Varying a nanobody against an ABM domain protein

The surface this nanobody covers has three parts: the end of a helix, the strand that follows it, and a small neighbouring patch from early in the chain. It belongs to an ABM domain-containing protein from Actinomycetes. All structures and binding effects here are computed predictions, however plausible, and none is measured.

Target sequence: MFALVVKFHLIDANKAEAFDRLVAETVQAIRDHEPGTLVYATHAVEGEPLSRVFYEVYRDRAAFDEHERQPHTRRFLDRRGEFIESFRVEFLAPAAAKGLSA

Starting nanobody: QVQLQESGGGLVQPGGSLRLSCAASGFTLRTMVSSWVRQAPGEGREWVSVIYGGTGSTYYVDSVKGRFTIARDNVKNTLYLLMDSLKSDDTAVYYCAKLIEVAYGEFRRYWGQGTQVTVSS

In silico complex, binder last:
Amino acid sequence: MFALVVKFHLIDANKAEAFDRLVAETVQAIRDHEPGTLVYATHAVEGEPLSRVFYEVYRDRAAFDEHERQPHTRRFLDRRGEFIESFRVEFLAPAAAKGLSA
Amino acid sequence: QVQLQESGGGLVQPGGSLRLSCAASGFTLRTMVSSWVRQAPGEGREWVSVIYGGTGSTYYVDSVKGRFTIARDNVKNTLYLLMDSLKSDDTAVYYCAKLIEVAYGEFRRYWGQGTQVTVSS
């Protein structure tokens, strides 16, 4: 498995709304076209209205690379910089799980 | 630490031209997005133009399309905004803003101090 978590801090409320619309379109395309994407979960953060946390799990590195090549992913990666004040990515090693094939 | 410095603003007549520059210094791994943002007195910030680090794709707000050009020189680590056919409505403080990877997996937006552009007859 290949997994990561991303925390985004968005510029302001208007940019956060636009980000959420772009994300909703992107997630729908992931559902439709990416059998190798096992988890793609986006989250609002309680008490932090300008923060979002994404948890992503791919079958393997090849599935992650395929996700990165998709037109909807390329559009998201190009556009997200308009909305974001900062973000941090953590690449994850599996340890223990329920709900994943660990 | 990253620092951004704008220059090239000033007073210009309607129909005139200016070139804004933004020099970047400090440690960076890569630049994700570079942009020009303007703020007129008593108004909010307006995102004027964006250039994306990987592809070099550009964006312009409708009010400046065909008149402004964003460009970068990666050798000099400098961002430009070429402004032609300037109008009084373009009067604002212009800020350079960049989304930059400052450590592995960590990205932050940095702002310059701004440069004043005044368009008046």

Numbering runs sequentially along each chain, with no antibody scheme. The binder's CDR3 loop pairs with the target strand from E85 to V89 and reaches F91. CDR1 and CDR2 meet the target helix around D78, G81 and E82, while the binder's framework residue W47 rests on target I11 and K15. The starting design is the first running best.

1. Does L99F/Y104R/F107I compromise recognition of the target? Binder L99 grazes target G81, I84, E85 and F87, Y104 rests on target F91, and F107 lies against target F87, sharing a backbone hydrogen bond. Result: Yes, predicted recognition is compromised. No reliable pose emerges, and any of the three replacements could be responsible.

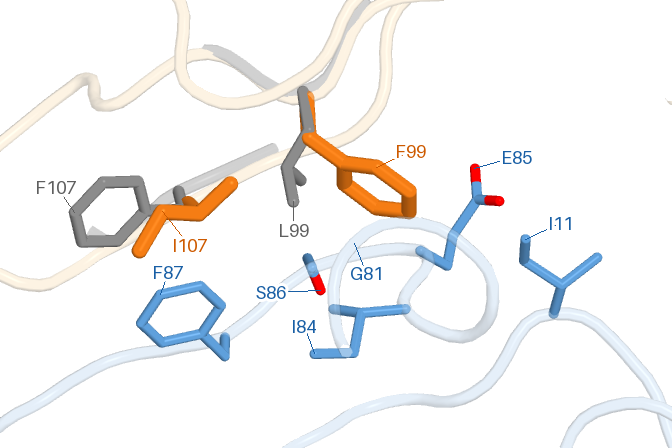
L99F and F107I overlaid on the earlier pose near target I84 and F87, with old side chains gray, new ones orange and target residues blue. In every panel, a dashed line is a polar contact in that particular model; only those that persist from model to model count as bonds in the text.

2. How does T55P/L99R affect recognition? Binder T55 only brushes target D78, and L99 sits lightly where the target's helix gives way to strand. Result: Predicted recognition suffers badly. The binder cannot be placed with confidence. Proline may distort CDR2, or arginine may bring charge into a tight space.

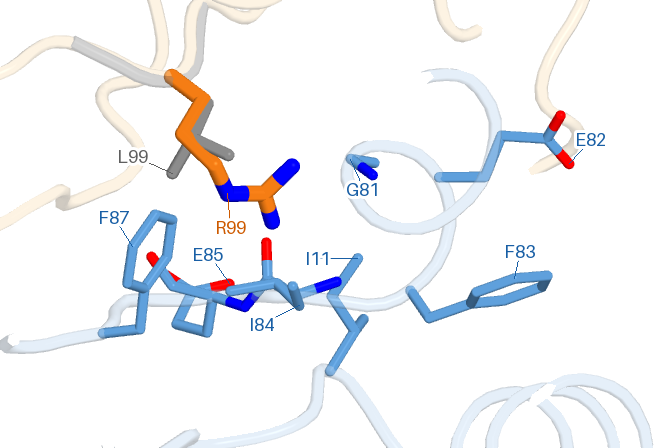
L99R overlaid on the earlier pose near target G81, I84 and F87.

3. Does F107Y/R109E strengthen, weaken or preserve binding? Binder F107 contacts target F87. Binder R109 hydrogen-bonds to the backbone of target G81 and I84, and also lies against E85, pairing with its backbone. Result: Weakens it greatly, by this estimate. The pose is uncertain. Glutamate probably cannot substitute for arginine as a donor to backbone carbonyls, though this mutant does not separate the two replacements.

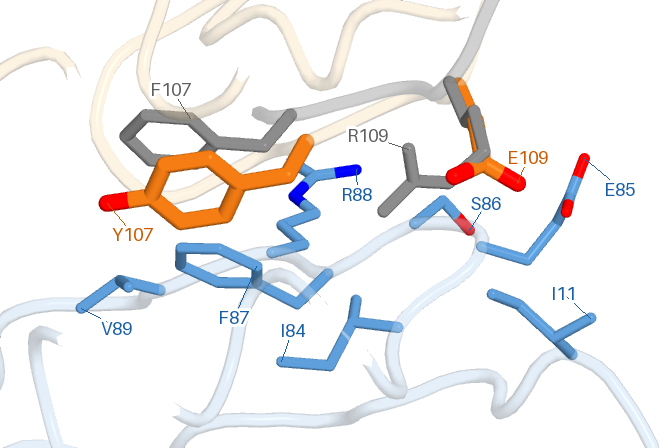
F107Y and R109E overlaid on the earlier pose near target E85 and F87.

4. Good or bad for binding: T55E/R109K? Binder T55 sits beside target D78, while R109 holds the target backbone at the helix end. Result: Very bad, as modelled. No dependable complex appears. Glutamate might repel target D78, and lysine keeps arginine's charge but lacks its forked array of hydrogen-bond donors.

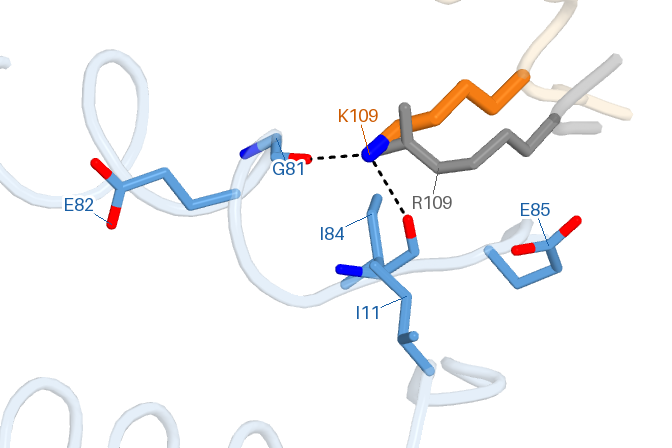
R109K beside target G81, I84 and E85.

5. What is Y52N/R108K/R109I likely to do to binding? Binder Y52 lies on target D78 and E82, hydrogen-bonding to the latter, R108 leans on target S86, and R109 holds the helix end. Result: Likely almost nothing, and the running best stays. The pose shifts. N52 makes no lasting contact, K108 still meets target S86, and I109 presses on target G81 and I84 while keeping the backbone bond to E85. Binder W47 moves from target I11 to G81, F107 adds target V89, and binder M32 and V33 lose their contacts. The new packing may offset the lost hydrogen bonds.

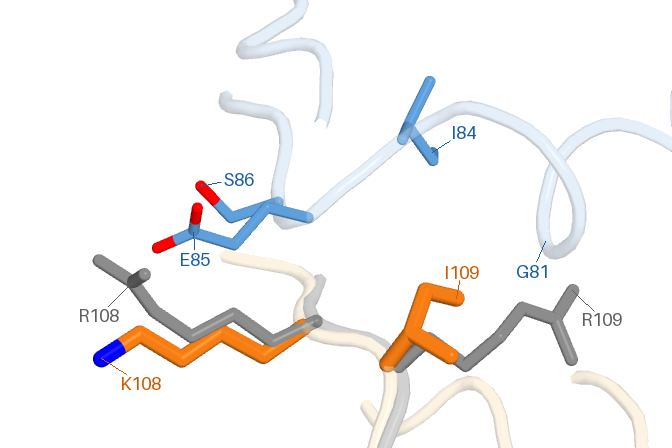
R108K and R109I near target G81, I84 and S86, with the old binder overlaid on the new pose.

6. Does L99F alone leave binding intact? The binder's leucine skims target G81, I84, E85 and F87. Result: No, it impairs predicted binding. There is no trustworthy pose to inspect, but the ring may be too bulky here. This replacement could account for the loss in mutant 1.

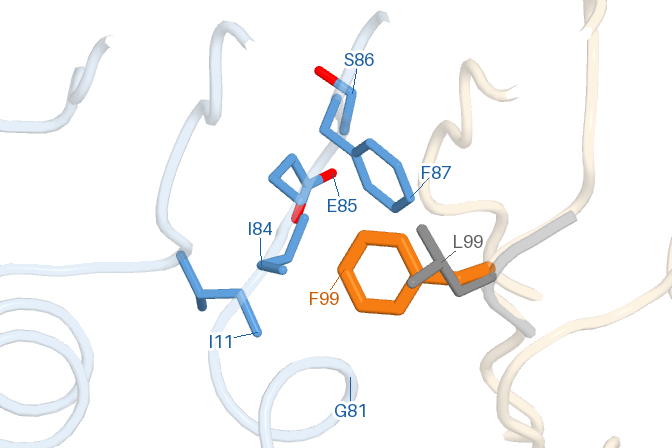
L99F overlaid on the earlier pose near target G81, I84 and F87.

7. Does Y52W/R109L compromise recognition? Binder Y52 hydrogen-bonds to target E82, and R109 to the nearby target backbone. Result: Yes, predicted recognition is severely compromised. The binder's placement is unresolved. Leucine's side chain donates no hydrogen bonds, and tryptophan may crowd the helix, so either could contribute.

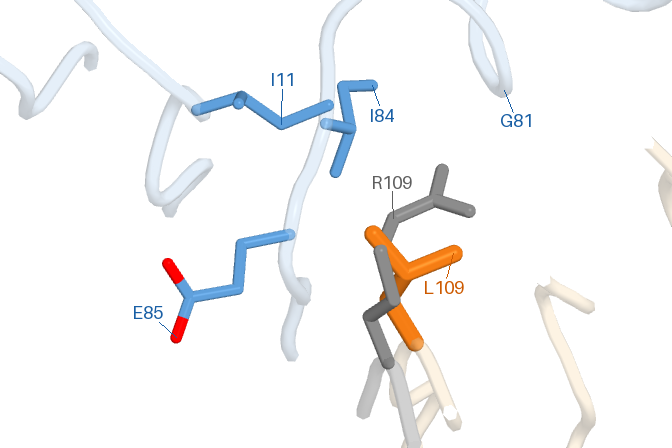
R109L beside target G81, I84 and E85.

8. What effect does E106I have on recognition? Binder E106 makes only glancing contact with target F87 and R88. Result: Predicted recognition looks essentially the same, and the replacement is not kept. Isoleucine settles against target R88, perhaps trading a weak charge attraction for similarly modest packing.

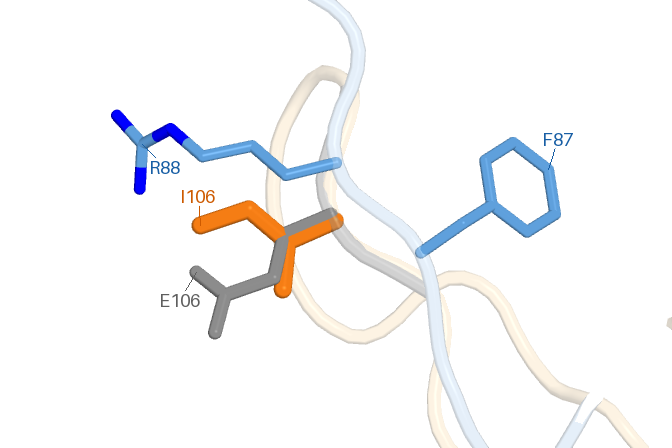
E106I beside target F87 and R88.

9. Is binding strengthened, weakened or preserved by V33I/F107L/R109K? Binder V33 touches target G81, F107 touches target F87, and R109 bonds to the target backbone between them. Result: Greatly weakened, by this estimate. No clear pose is found. R109K, shared with mutant 4, is a suspect, although neither mutant isolates it.

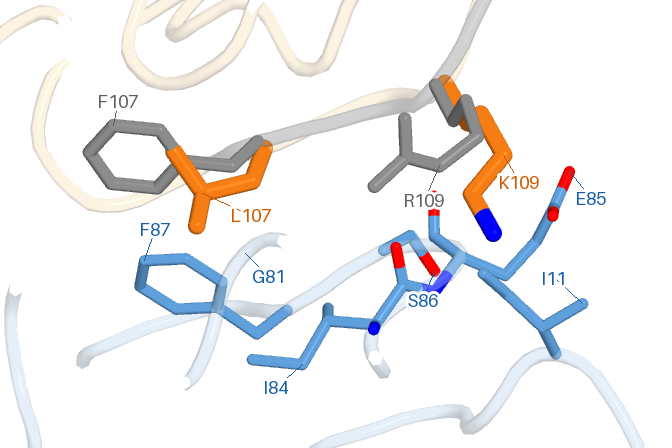
F107L and R109K overlaid on the earlier pose near target G81, I84 and F87.

10. Is F107L/R108L/R109K good or bad for binding? These consecutive binder residues run along target F87, S86 and E85. Result: Very bad, the prediction says. The complex is again uncertain. With three side chains changed along the paired strand, the blame cannot be divided.

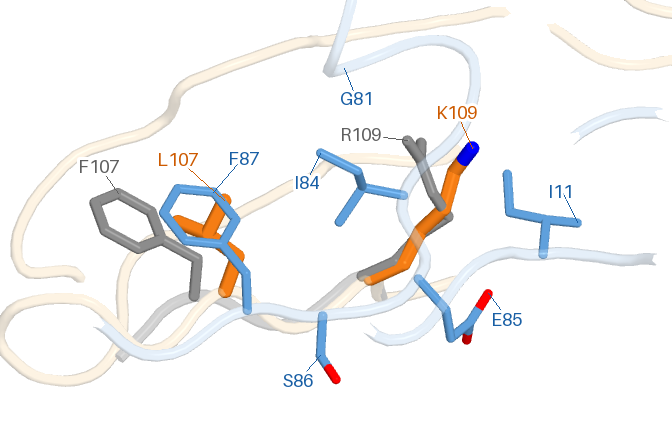
F107L and R109K overlaid on the earlier pose near target E85, S86 and F87.

11. What is R109A likely to do to binding? The binder's arginine hydrogen-bonds to the backbone of target G81 and I84 and rests on E85. Result: Likely diminish it sharply. No convincing pose remains. Alanine can still pair through its backbone, so the loss points to the arginine side chain.

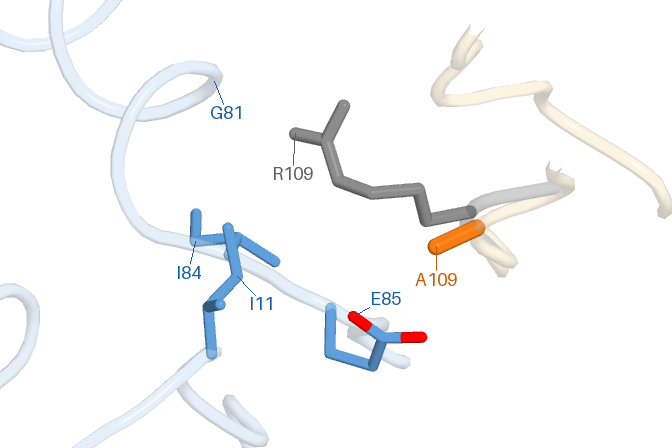
R109A overlaid on the earlier pose near target G81, I84 and E85.

12. Does R109K alone leave binding intact? It replaces the same binder arginine, which touches target G81, I84 and E85. Result: No, it severely impairs predicted binding. The binder has no assured position, so charge alone appears insufficient, and the geometry of arginine's flat guanidinium group probably matters. This replacement could by itself explain mutants 4, 9 and 10.

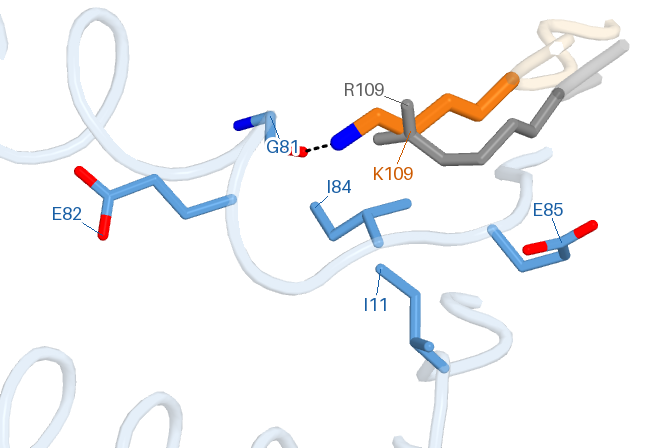
R109K beside target G81, E82, I84 and E85.

13. Does R109E alone compromise recognition? The original binder residue again contacts target G81, I84 and E85. Result: Yes, computed recognition is heavily compromised. No firm pose results. A negative side chain probably suits neither the carbonyl oxygens nor the acidic residues around this helix end.

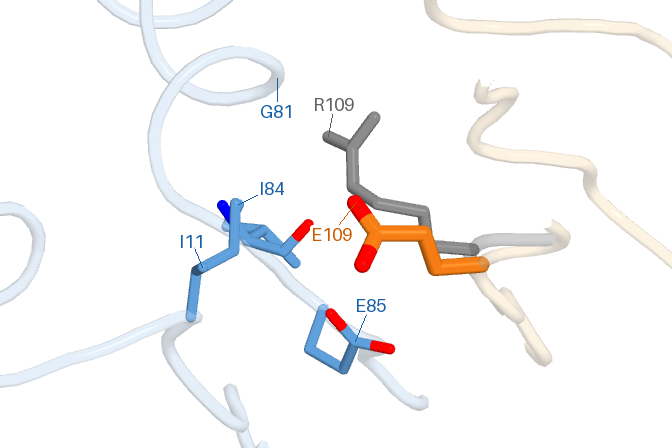
R109E overlaid on the earlier pose near target G81, I84 and E85.

14. How does F107Y alone affect recognition? Binder F107 lies against target F87 and pairs with its backbone. Result: Predicted recognition improves, and this mutant becomes the running best. Tyrosine keeps both interactions, so the contacts do not explain the gain. The loss in mutant 3 now looks attributable to R109E.

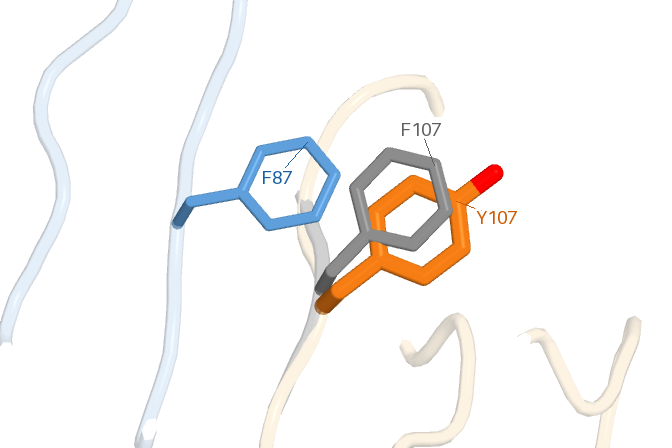
F107Y beside target F87.

15. Would M32L/Y107E strengthen, weaken or preserve binding? Binder M32 and Y107 both rest on target F87. Result: Strengthen it, by this estimate, and both replacements join the running best. E107 retains the packing and backbone bond with target F87 and adds a salt bridge to target R80. L32 has no persistent contact, and binder Y52 comes off target D78. Meanwhile, binder L99 settles on target G81 and W111 hydrogen-bonds to target E85. The charge pair plausibly helps, though its share is not isolated.

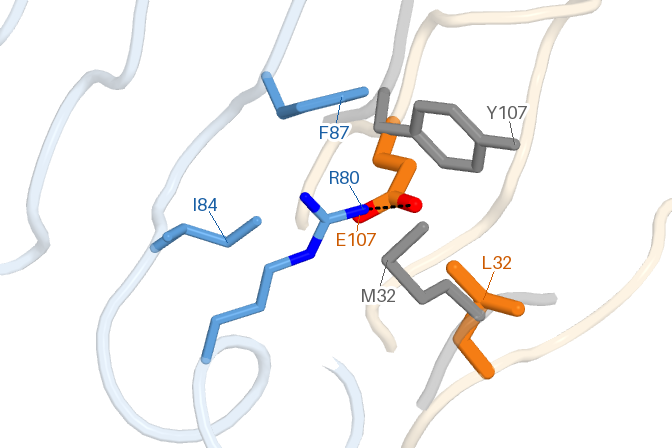
M32L and Y107E beside target R80, I84 and F87.

16. Good or bad for binding: R109L? In the running best, binder R109 keeps its bonds to the target backbone and lies against target I11 and E85. Result: Very bad, as predicted. The pose becomes unreliable, suggesting that hydrophobic bulk alone cannot replace those bonds. The similar isoleucine in mutant 5 is tolerated, but it comes with two other replacements and a shifted pose.

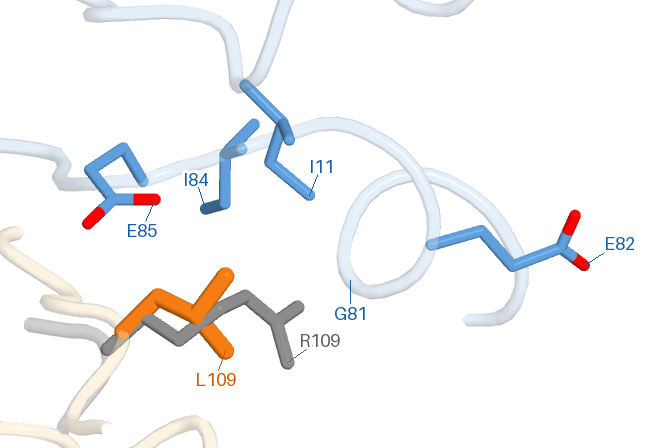
R109L overlaid on the earlier pose near target I11, G81 and I84.

17. What is G105L/R108S likely to do to binding? Binder G105 pairs with the backbone of target V89, and R108 now only brushes target E85 and S86. Result: Likely diminish it greatly. L105 keeps the backbone bond and adds packing against target V89 and F91, while S108 stays marginal. These contacts do not explain the loss. The loop may need glycine's flexibility, or R108's charge may favor this acidic neighbourhood.

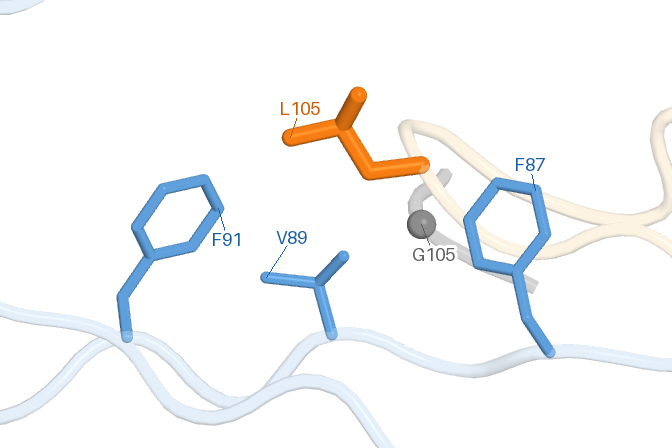
G105L beside target F87, V89 and F91.

18. Does V33A/Y52F/E107A leave binding intact? Binder V33 touches target G81, Y52 hydrogen-bonds to target E82, and E107 contacts target F87 and forms the salt bridge with R80. Result: Yes, and it improves predicted binding, giving a new running best. A33 still meets target G81, and F52 spreads across target D78, R79 and E82. A107 loses the salt bridge but keeps both interactions with target F87. Binder L32 now reaches target F87, T55 packs against and hydrogen-bonds to target D78, and binder W111 loses its bond. A closer fit along the helix may outweigh the lost polar contacts, though no single replacement can take the credit.

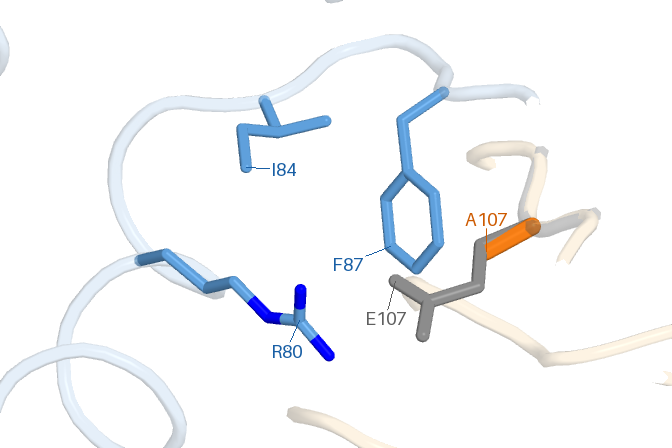
E107A beside target R80, I84 and F87.

The best design overall is mutant 18, which differs from the start by M32L/V33A/Y52F/F107A. It is predicted to bind far better than the start, and its interface is modelled with confidence.

Final nanobody: QVQLQESGGGLVQPGGSLRLSCAASGFTLRTLASSWVRQAPGEGREWVSVIFGGTGSTYYVDSVKGRFTIARDNVKNTLYLLMDSLKSDDTAVYYCAKLIEVAYGEARRYWGQGTQVTVSS

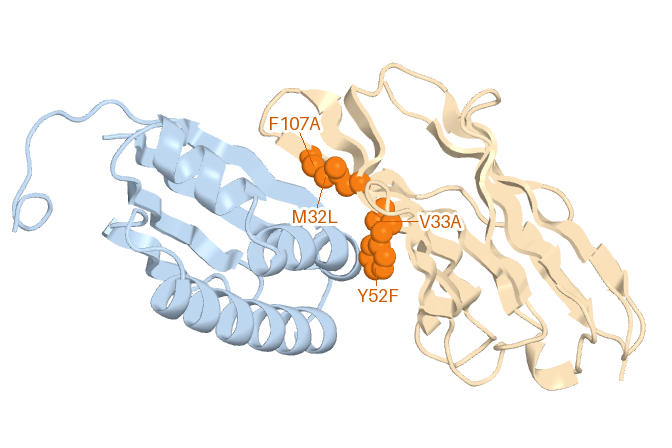
The whole final complex, with the target pale blue, the binder pale orange and side chains that differ from the start as orange spheres.

The predictions favor a binder that pairs with the target strand and holds the end of the helix. Binder positions 105, 107 and 109 supply backbone hydrogen bonds to target V89, F87 and E85. The clearest side-chain preference is arginine at 109, which reaches the backbone of target G81 and I84. Position 107 is more permissive, with tyrosine, glutamate and alanine all appearing in improved designs.

Around that core, the favored combination puts a small residue at binder position 33 against target G81, phenylalanine at 52 along the helix, and threonine at 55 beside target D78. Binder leucines 32 and 99 cover target F87, G81 and I84, and the binder's aromatic W47 and Y104 cover the flanks.

The predictions argue against swapping binder R109 for lysine, alanine, glutamate or leucine, against phenylalanine at 99, and against the pairs T55P/L99R and G105L/R108S.